# Substitutions in a minibinder against YibN

The target was the rhodanese domain of YibN, an uncharacterized protein from Escherichia coli. The site covered several of its strands and the neighbouring loops and helices.

Target sequence: NKEDAVVVDLRQRDDFRKGHIAGSINLLPSEIKANNVGELEKHKDKPVIVVDGSGMQCQEPANALTKAGFAQVFVLKEGVAGWAGENLPLVRGK

Starting binder, 63 residues: MVYELRPVGRTPDGKYIFEARLPDATEEEVRRIAEELRKNGIYAVYPASDGYYPLIRILISLQ

Backbone model:
């Protein structure tokens, strides 16, 4: 009934719309680097899971979130591709 | 360094099961991380020390 964690999806909006983990917040790496994190701001005390397409480019944005005061930040190994490879559900749209 | 999660399944009630990989973490660090997750209401279990990789299994609701 309540989210225990928040997913941040770093992919471009078009890829996000085609399939993303339910409840994800779409934020570009440039927005995170600029500390412009929108509604993610209210979730600093929750674990944040950072995802991209394949898990290759999440570390720098994840480190930036830690420096911005997010208490517990993780990255998703193999990103959305790995998630889909485990037959876990994706949703479309915004 | 930010730790990686690997999705490993779902529970019957729809929570997601992840393994958090904690390379080079001591047993004490693993316990502290699990305790911090539990303070946030997240179910976290670490395996008994089996000597290979420290792992925490965590169950998360994502919606």
């Amino acid at each position: 009934n309540k989210e225990d964690a928040v997913v941040v999806d770093l992919r471009q909006r078009d890829d996000f719309r085609k399939g993303h983990i339910a409840g994800s917040i779409n934020l570009l790496p440039s927005e995170i680097k600029a500390n412009n994190v929108g509604e993610l701001e209210k979730h600093k005390d929750k674990p944040v899971i950072v995802v991209d397409g394949s898990g290759m480019q999440c570390q720098e944005p994840a480190n930036a979130l830690t420096k911005a005061g997010f208490a517990q930040v993780f990255v998703l190994k193999e990103g959305v591709a790995g998630w889909a490879g485990e037959n876990l559900p994706l949703v479309r749209g915004k | 360094m930010v730790y990686e999660l690997r999705p490993v399944g779902r529970t019957p009630d729809g929570k997601y099961i992840f393994e958090a990989r904690l390379p080079d973490a001591t047993e004490e660090e693993v316990r502290r991380i699990a305790e911090e997750l539990r303070k946030n209401g997240i179910y976290a279990v670490y395996p008994a020390s089996d000597g290979y990789y420290p792992l925490i299994r965590i169950l998360i609701s994502l919606q």

All structures and outcomes here were computed, so comparisons of affinity are predictions, not measurements. Each trial altered the parent, meaning the best design up to that point, and was judged against it. Target residues are marked YibN; all others are the binder's.

## Trial 1: p.Leu5Phe + p.Phe18Val

Leu5, in the first strand, touched YibN Ile49 and Phe74 and made backbone hydrogen bonds with YibN Val75 and Lys77. Phe18, in the second strand, lay against YibN Ile49, Leu76 and Trp83. Predicted affinity was far lower, and the parent stayed. The variant could not be placed reliably; enlarging one hydrophobic side chain while shrinking another may have spoiled the fit.

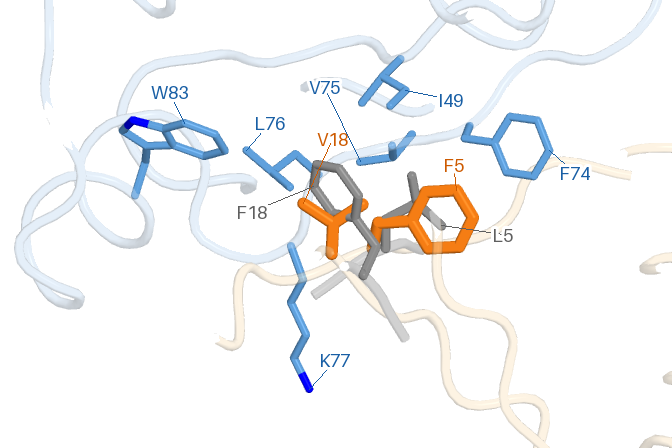
p.Leu5Phe + p.Phe18Val near YibN Ile49, Phe74, Leu76 and Trp83, with old side chains gray, new ones orange and target residues blue. Throughout, dashed lines are the polar contacts of just the one model drawn; the text goes by what most predictions agree on, which may be fewer bonds.

## Trial 2: p.Tyr3Arg + p.Asn40His

First-strand Tyr3 rested on YibN Phe74 and paired with the backbone of YibN Val75, while Asn40, in the helix, grazed YibN Asp45, Pro47 and Gln72. The variant came out level in the prediction and was not kept. Arg3 lost the aromatic contact but retained the backbone pairing, and His40 met YibN Gln72. Gains and losses here and elsewhere may have balanced.

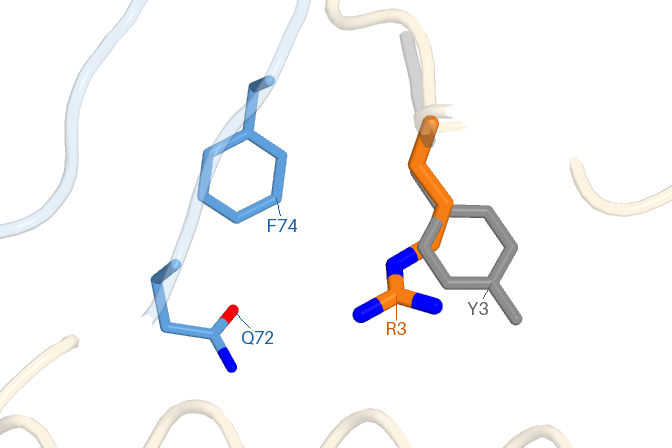
p.Tyr3Arg beside YibN Gln72 and Phe74.

## Trial 3: p.Tyr46Ala + p.Ser61Arg

Loop residue Tyr46 had no lasting target contact, and third-strand Ser61 hydrogen-bonded to YibN Asp4. Predicted affinity was higher, making this variant the parent. Ala46 stayed out of the interface, and Arg61 paired with the backbone of YibN Ala5. Ile42 and Ile58 reached YibN Phe74, and Ile60 reached YibN Pro47, although Lys15 lost its salt bridge to YibN Asp4. The third strand may have settled more favorably, but neither substitution was tested alone.

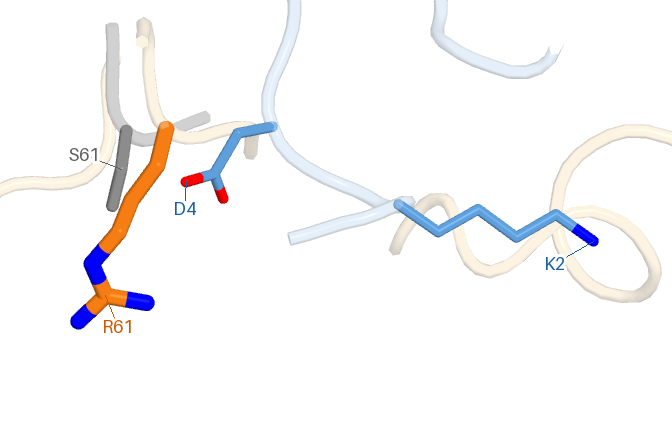
p.Ser61Arg beside YibN Lys2 and Asp4.

## Trial 4: p.Glu4Asp + p.Leu5Phe

In the first strand, Glu4 lay along YibN Val75 and Lys77, and Leu5 against YibN Ile49 and Phe74. The pair was expected to hurt badly and was dropped. The shorter Asp4 held no stable contact, while Phe5 lost YibN Ile49 and the backbone bond to YibN Val75. Together with trial 1, this suggested that a phenyl ring was too bulky at position 5.

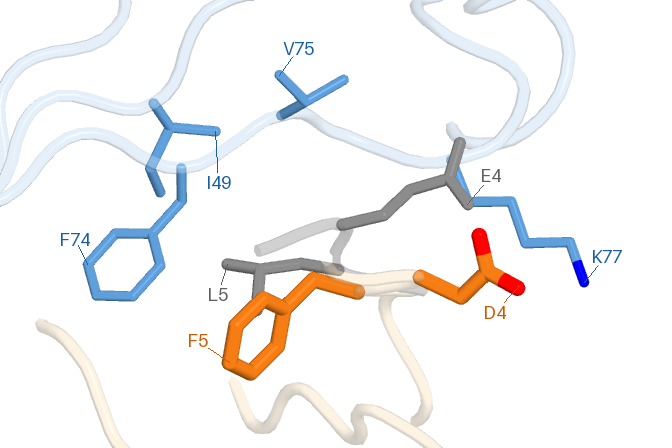
p.Glu4Asp + p.Leu5Phe with YibN Ile49, Phe74, Val75 and Lys77.

## Trial 5: p.Ile60Leu + p.Arg61Ser

Third-strand Ile60 touched YibN Ala5 and Pro47, and Arg61 bonded to the backbone of YibN Ala5. Predicted affinity hardly moved, so the parent remained. Leu60 additionally reached YibN Ile49, and Ser61 preserved the backbone bond, which apparently did not require an arginine side chain.

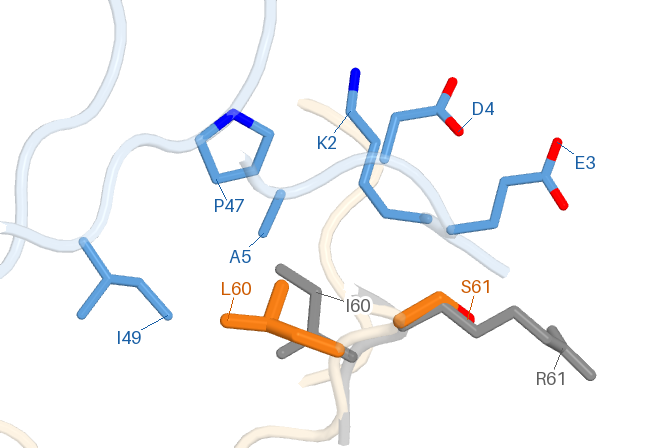
p.Ile60Leu + p.Arg61Ser with YibN Asp4, Ala5, Pro47 and Ile49.

## Trial 6: p.Val8Ala + p.Ile60Leu

Val8, in the first strand, only brushed YibN Glu86; Ile60 sat against YibN Ala5 and Pro47. The pair was expected to make little difference and was set aside. Ala8 had no persistent contact, and Leu60 again added YibN Ile49. Arg61 gained a backbone bond to YibN Glu3 while Gln63 lost its hydrogen bond to YibN Lys46, perhaps an even trade.

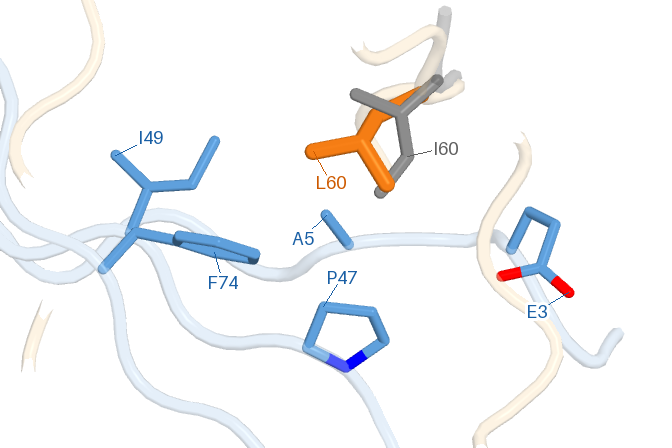
p.Ile60Leu near YibN Ala5, Pro47, Ile49 and Phe74.

## Trial 7: p.Arg10Trp + p.Leu37His

First-strand Arg10 contacted YibN Leu88 and Pro89, and helix residue Leu37 leaned on YibN Gln72 and Phe74. The variant came out far behind in the prediction and was discarded. Trp10 kept only YibN Leu88, and His37 only YibN Phe74. Polar histidine was plausibly a poorer partner for that aromatic ring than leucine, though the bulky tryptophan could also have contributed.

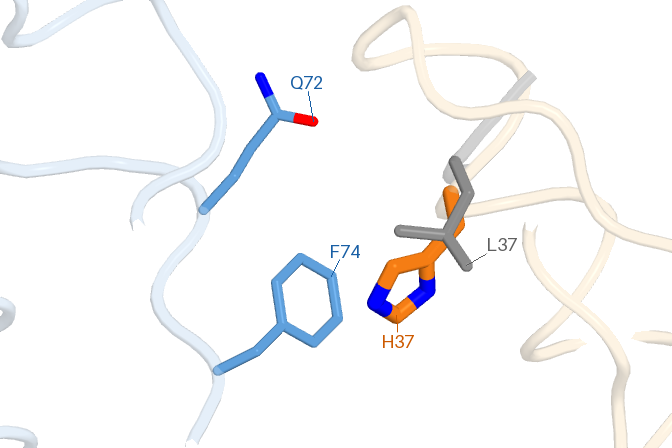
p.Leu37His beside YibN Gln72 and Phe74.

## Trial 8: p.Leu5Glu + p.Arg10Tyr

Leu5 sat against YibN Ile49 and Phe74, and Arg10 against YibN Leu88 and Pro89. Predicted affinity was much lower, leaving the parent in place. No dependable binding arrangement emerged. A likely cause was the cost of burying a charged glutamate among hydrophobic residues, although it was not separated from the tyrosine's effect.

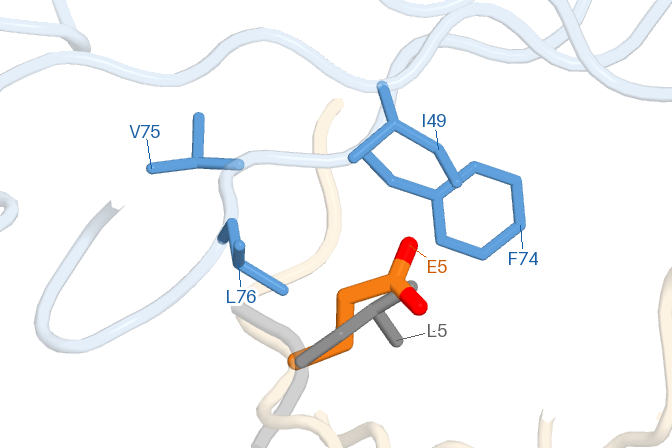
p.Leu5Glu with YibN Ile49, Phe74, Val75 and Leu76.

## Trial 9: p.Ile58Met + p.Gln63Arg

Ile58, in the third strand, touched YibN Phe74. The terminal Gln63 paired with the backbone of YibN Ala5, contacted YibN Val6 and hydrogen-bonded to YibN Lys46. The prediction was essentially a tie, and the parent stayed. Met58 still met YibN Phe74, while Arg63 exchanged the bond to YibN Lys46 for contact with YibN His43. Preserved hydrophobic packing and backbone pairing probably accounted for the tolerance.

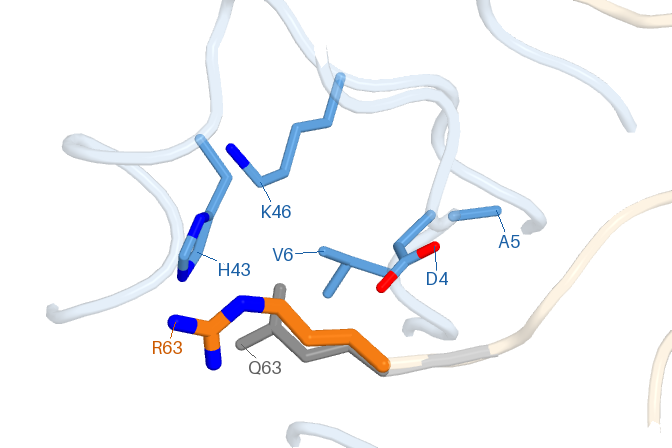
p.Gln63Arg near YibN Ala5, Val6, His43 and Lys46.

## Trial 10: p.Arg10Ile + p.Ile42Val

Arg10 lay on YibN Leu88 and Pro89, and loop residue Ile42 on YibN Pro47, Gln72 and Phe74. Predicted affinity was about the same, and neither substitution was carried forward. Ile10 retained YibN Leu88, and Val42 retained YibN Pro47 and Phe74. A new hydrogen bond from Asn40 to YibN Gln72 may have offset the reduced packing.

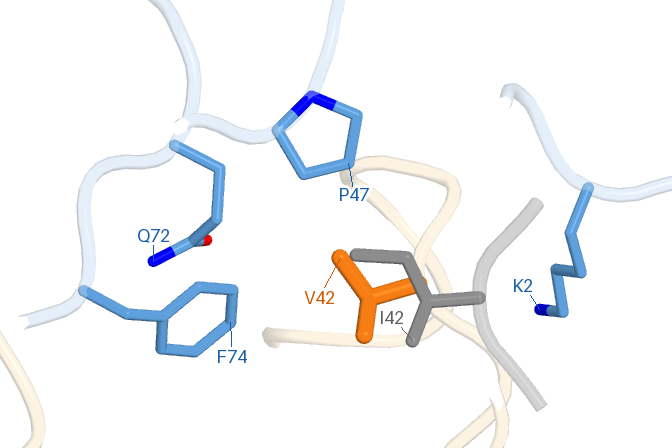
p.Ile42Val with YibN Pro47, Gln72 and Phe74.

## Trial 11: p.Tyr3Phe + p.Phe18Met

Tyr3 touched YibN Phe74, while Phe18 spanned YibN Ile49, Leu76 and Trp83. This variant came out behind in the prediction and was not adopted. Phe3 reproduced the tyrosine's contacts, but Met18 merely skimmed YibN Leu76, and Pro7 lost that residue. Removing the broad ring at position 18 therefore seemed the likelier cause.

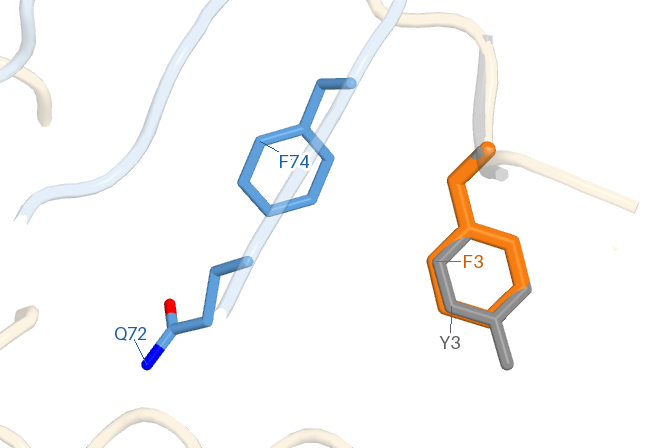
p.Tyr3Phe beside YibN Gln72 and Phe74.

## Trial 12: p.Arg61Ser + p.Leu62Arg

Arg61 bonded to the backbone of YibN Ala5, and Leu62, in the tail, nestled against YibN Val7 and Trp83. With predicted affinity far lower, the variant was rejected. Ser61 kept its backbone bond and added hydrogen bonds to YibN Glu3 and Asp4, whereas Arg62 only grazed YibN Ala5 and Ala22. Since Ser61 had been tolerated in trial 5, the lost hydrophobic contact at position 62 was probably responsible.

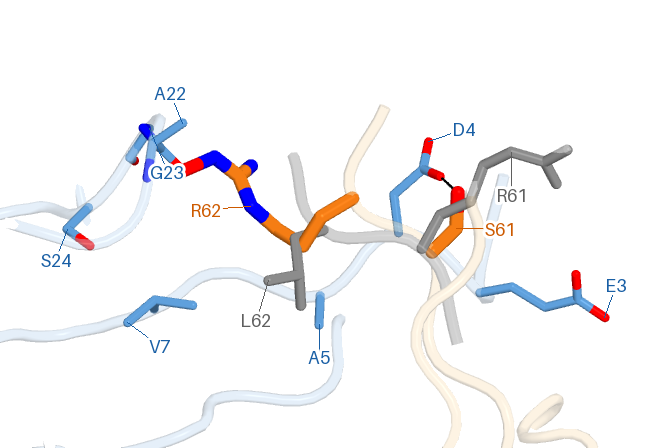
p.Arg61Ser + p.Leu62Arg near YibN Glu3, Asp4, Ala5, Val7 and Ala22.

## Trial 13: p.Leu37Ser + p.Arg61Tyr

Leu37 rested on YibN Gln72 and Phe74, and Arg61 paired with YibN Ala5. These substitutions were expected to hurt greatly and were not kept. Ser37 hydrogen-bonded to YibN Gln72, but both it and Tyr3 lost YibN Phe74. Tyr61 kept the backbone pairing and touched YibN Asp4. As in trial 7, a polar residue at position 37 was a plausible cause.

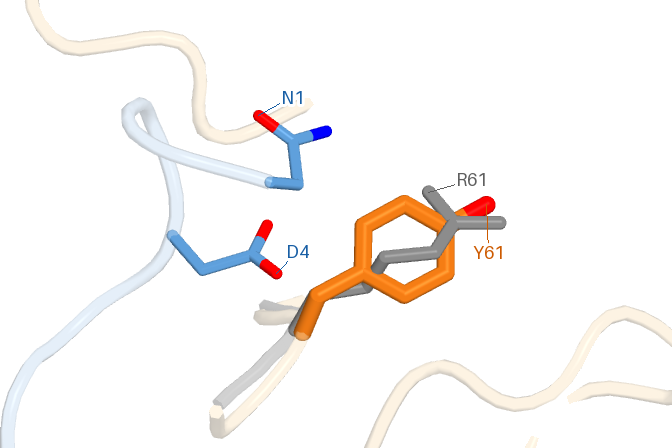
p.Arg61Tyr beside YibN Asn1 and Asp4.

## Trial 14: p.Glu4Leu + p.Tyr16Trp

Glu4 contacted YibN Val75 and Lys77; second-strand Tyr16 covered YibN Trp83, Leu88 and Pro89. Predicted affinity was lower, so the parent held. Leu4 lost YibN Lys77, a natural partner for a long acidic side chain. Trp16 kept the tyrosine's contacts, but Pro7 lost YibN Leu76 and Arg10 lost YibN Leu88. Either the missing charge or crowding by the larger ring could have mattered.

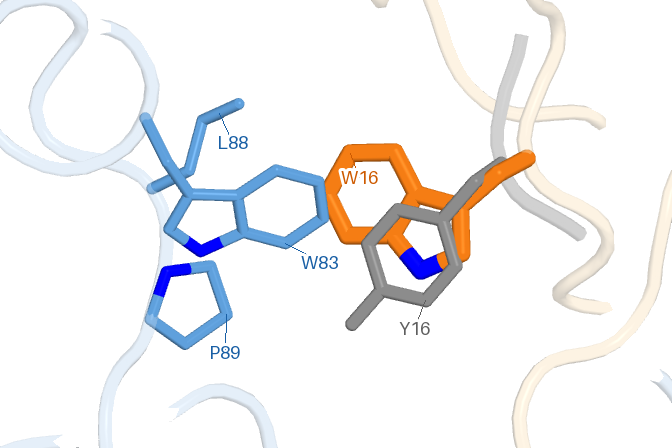
p.Tyr16Trp with YibN Trp83, Leu88 and Pro89.

## Trial 15: p.Pro7Leu + p.Leu62Arg

Pro7, in the first strand, fitted against YibN Leu76, Trp83 and Leu88, and Leu62 against YibN Val7 and Trp83. The design came out far behind in the prediction and was dropped. Leu7 reached only YibN Leu88, Arg62 found no stable partner, and Phe18 lost YibN Trp83. Packing around that tryptophan appeared to have loosened, possibly through both substitutions.

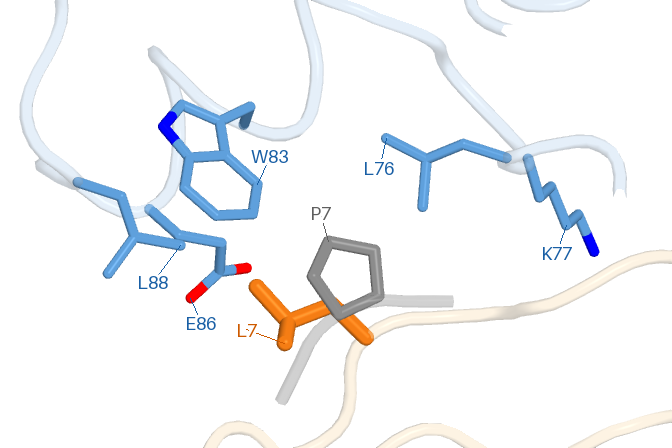
p.Pro7Leu near YibN Leu76, Trp83 and Leu88.

## Trial 16: p.Met1Pro + p.Ile60Leu

The N-terminal Met1 had no consistent target contact, and Ile60 touched YibN Ala5 and Pro47. The variant came out ahead in the prediction and became the parent. Pro1 lightly brushed YibN Gln72 and Val73, and Leu60 added YibN Ile49. Leu60 had brought no net gain with other partners in trials 5 and 6, so proline may have contributed, perhaps by stiffening the terminus. The contacts alone did not explain the difference.

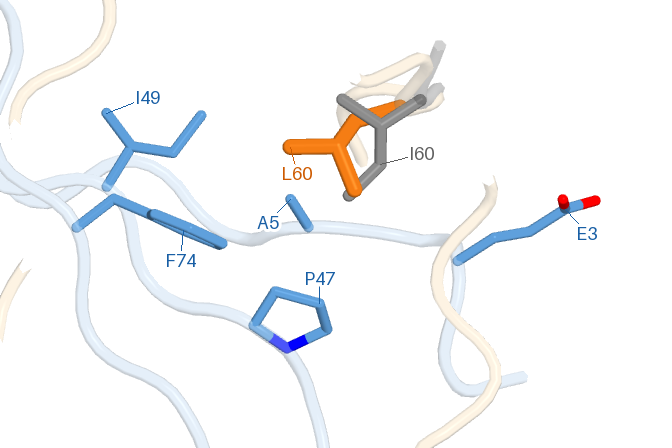
p.Ile60Leu with YibN Ala5, Pro47, Ile49 and Phe74.

## Trial 17: p.Lys15Arg + p.Gln63Ile

Second-strand Lys15 formed a salt bridge with YibN Glu3, and Gln63 engaged YibN Ala5, Val6 and Lys46. Predicted affinity was little changed, and the parent was retained. Arg15 made only marginal contact with YibN Glu3. Ile63 kept the backbone bond to YibN Ala5 and lay against YibN Asp4, Val6 and Lys46, which may have compensated for the lost polar interactions.

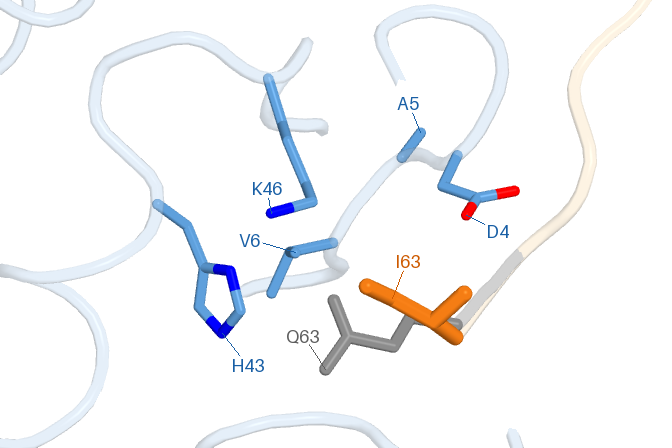
p.Gln63Ile near YibN Asp4, Ala5, Val6 and Lys46.

## Final design: p.Met1Pro + p.Tyr46Ala + p.Ile60Leu + p.Ser61Arg

The best design came from trial 16 and included the substitutions of trial 3. Its predicted affinity was far higher than that of the starting binder, and its interface was modelled with confidence.

Final sequence: PVYELRPVGRTPDGKYIFEARLPDATEEEVRRIAEELRKNGIYAVAPASDGYYPLIRILLRLQ

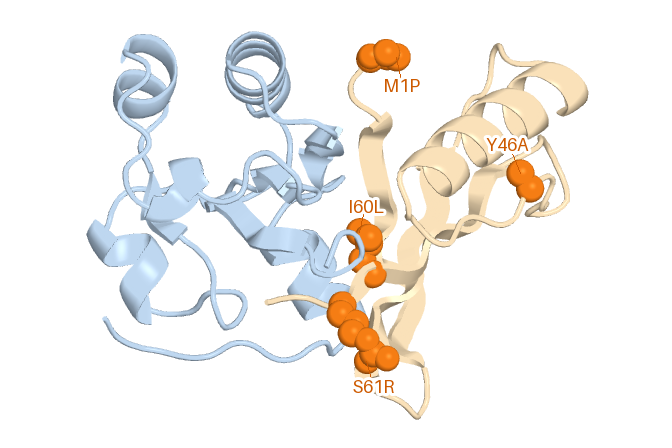
The final complex, with YibN pale blue, the binder pale orange and side chains that differ from the start as orange spheres.

## What the predictions favored

The predictions favored backbone pairing along two stretches of the target: binder positions 3 and 5 with YibN Val75 and Lys77, and positions 61 and 63 with YibN Ala5. Positions 3, 61 and 63 accepted quite different side chains in variants that kept this pairing.

Hydrophobic side chains appeared to carry much of the remaining interface, though substitutions were always tested in pairs. The preferred set was Leu5 against YibN Ile49 and Phe74, Leu37 against YibN Phe74, and compact Pro7, aromatic Tyr16 and Phe18, and aliphatic Leu62 around YibN Trp83. Positions 42, 58 and 60 tolerated similar nonpolar residues, and glutamate at position 4 suited YibN Lys77.

The predictions argued against a ring or an acid at position 5, polar residues at 37, arginine at 62 and smaller, nonaromatic residues at 18. Less certainly, they also disfavored replacing Glu4 or enlarging Pro7 or Tyr16.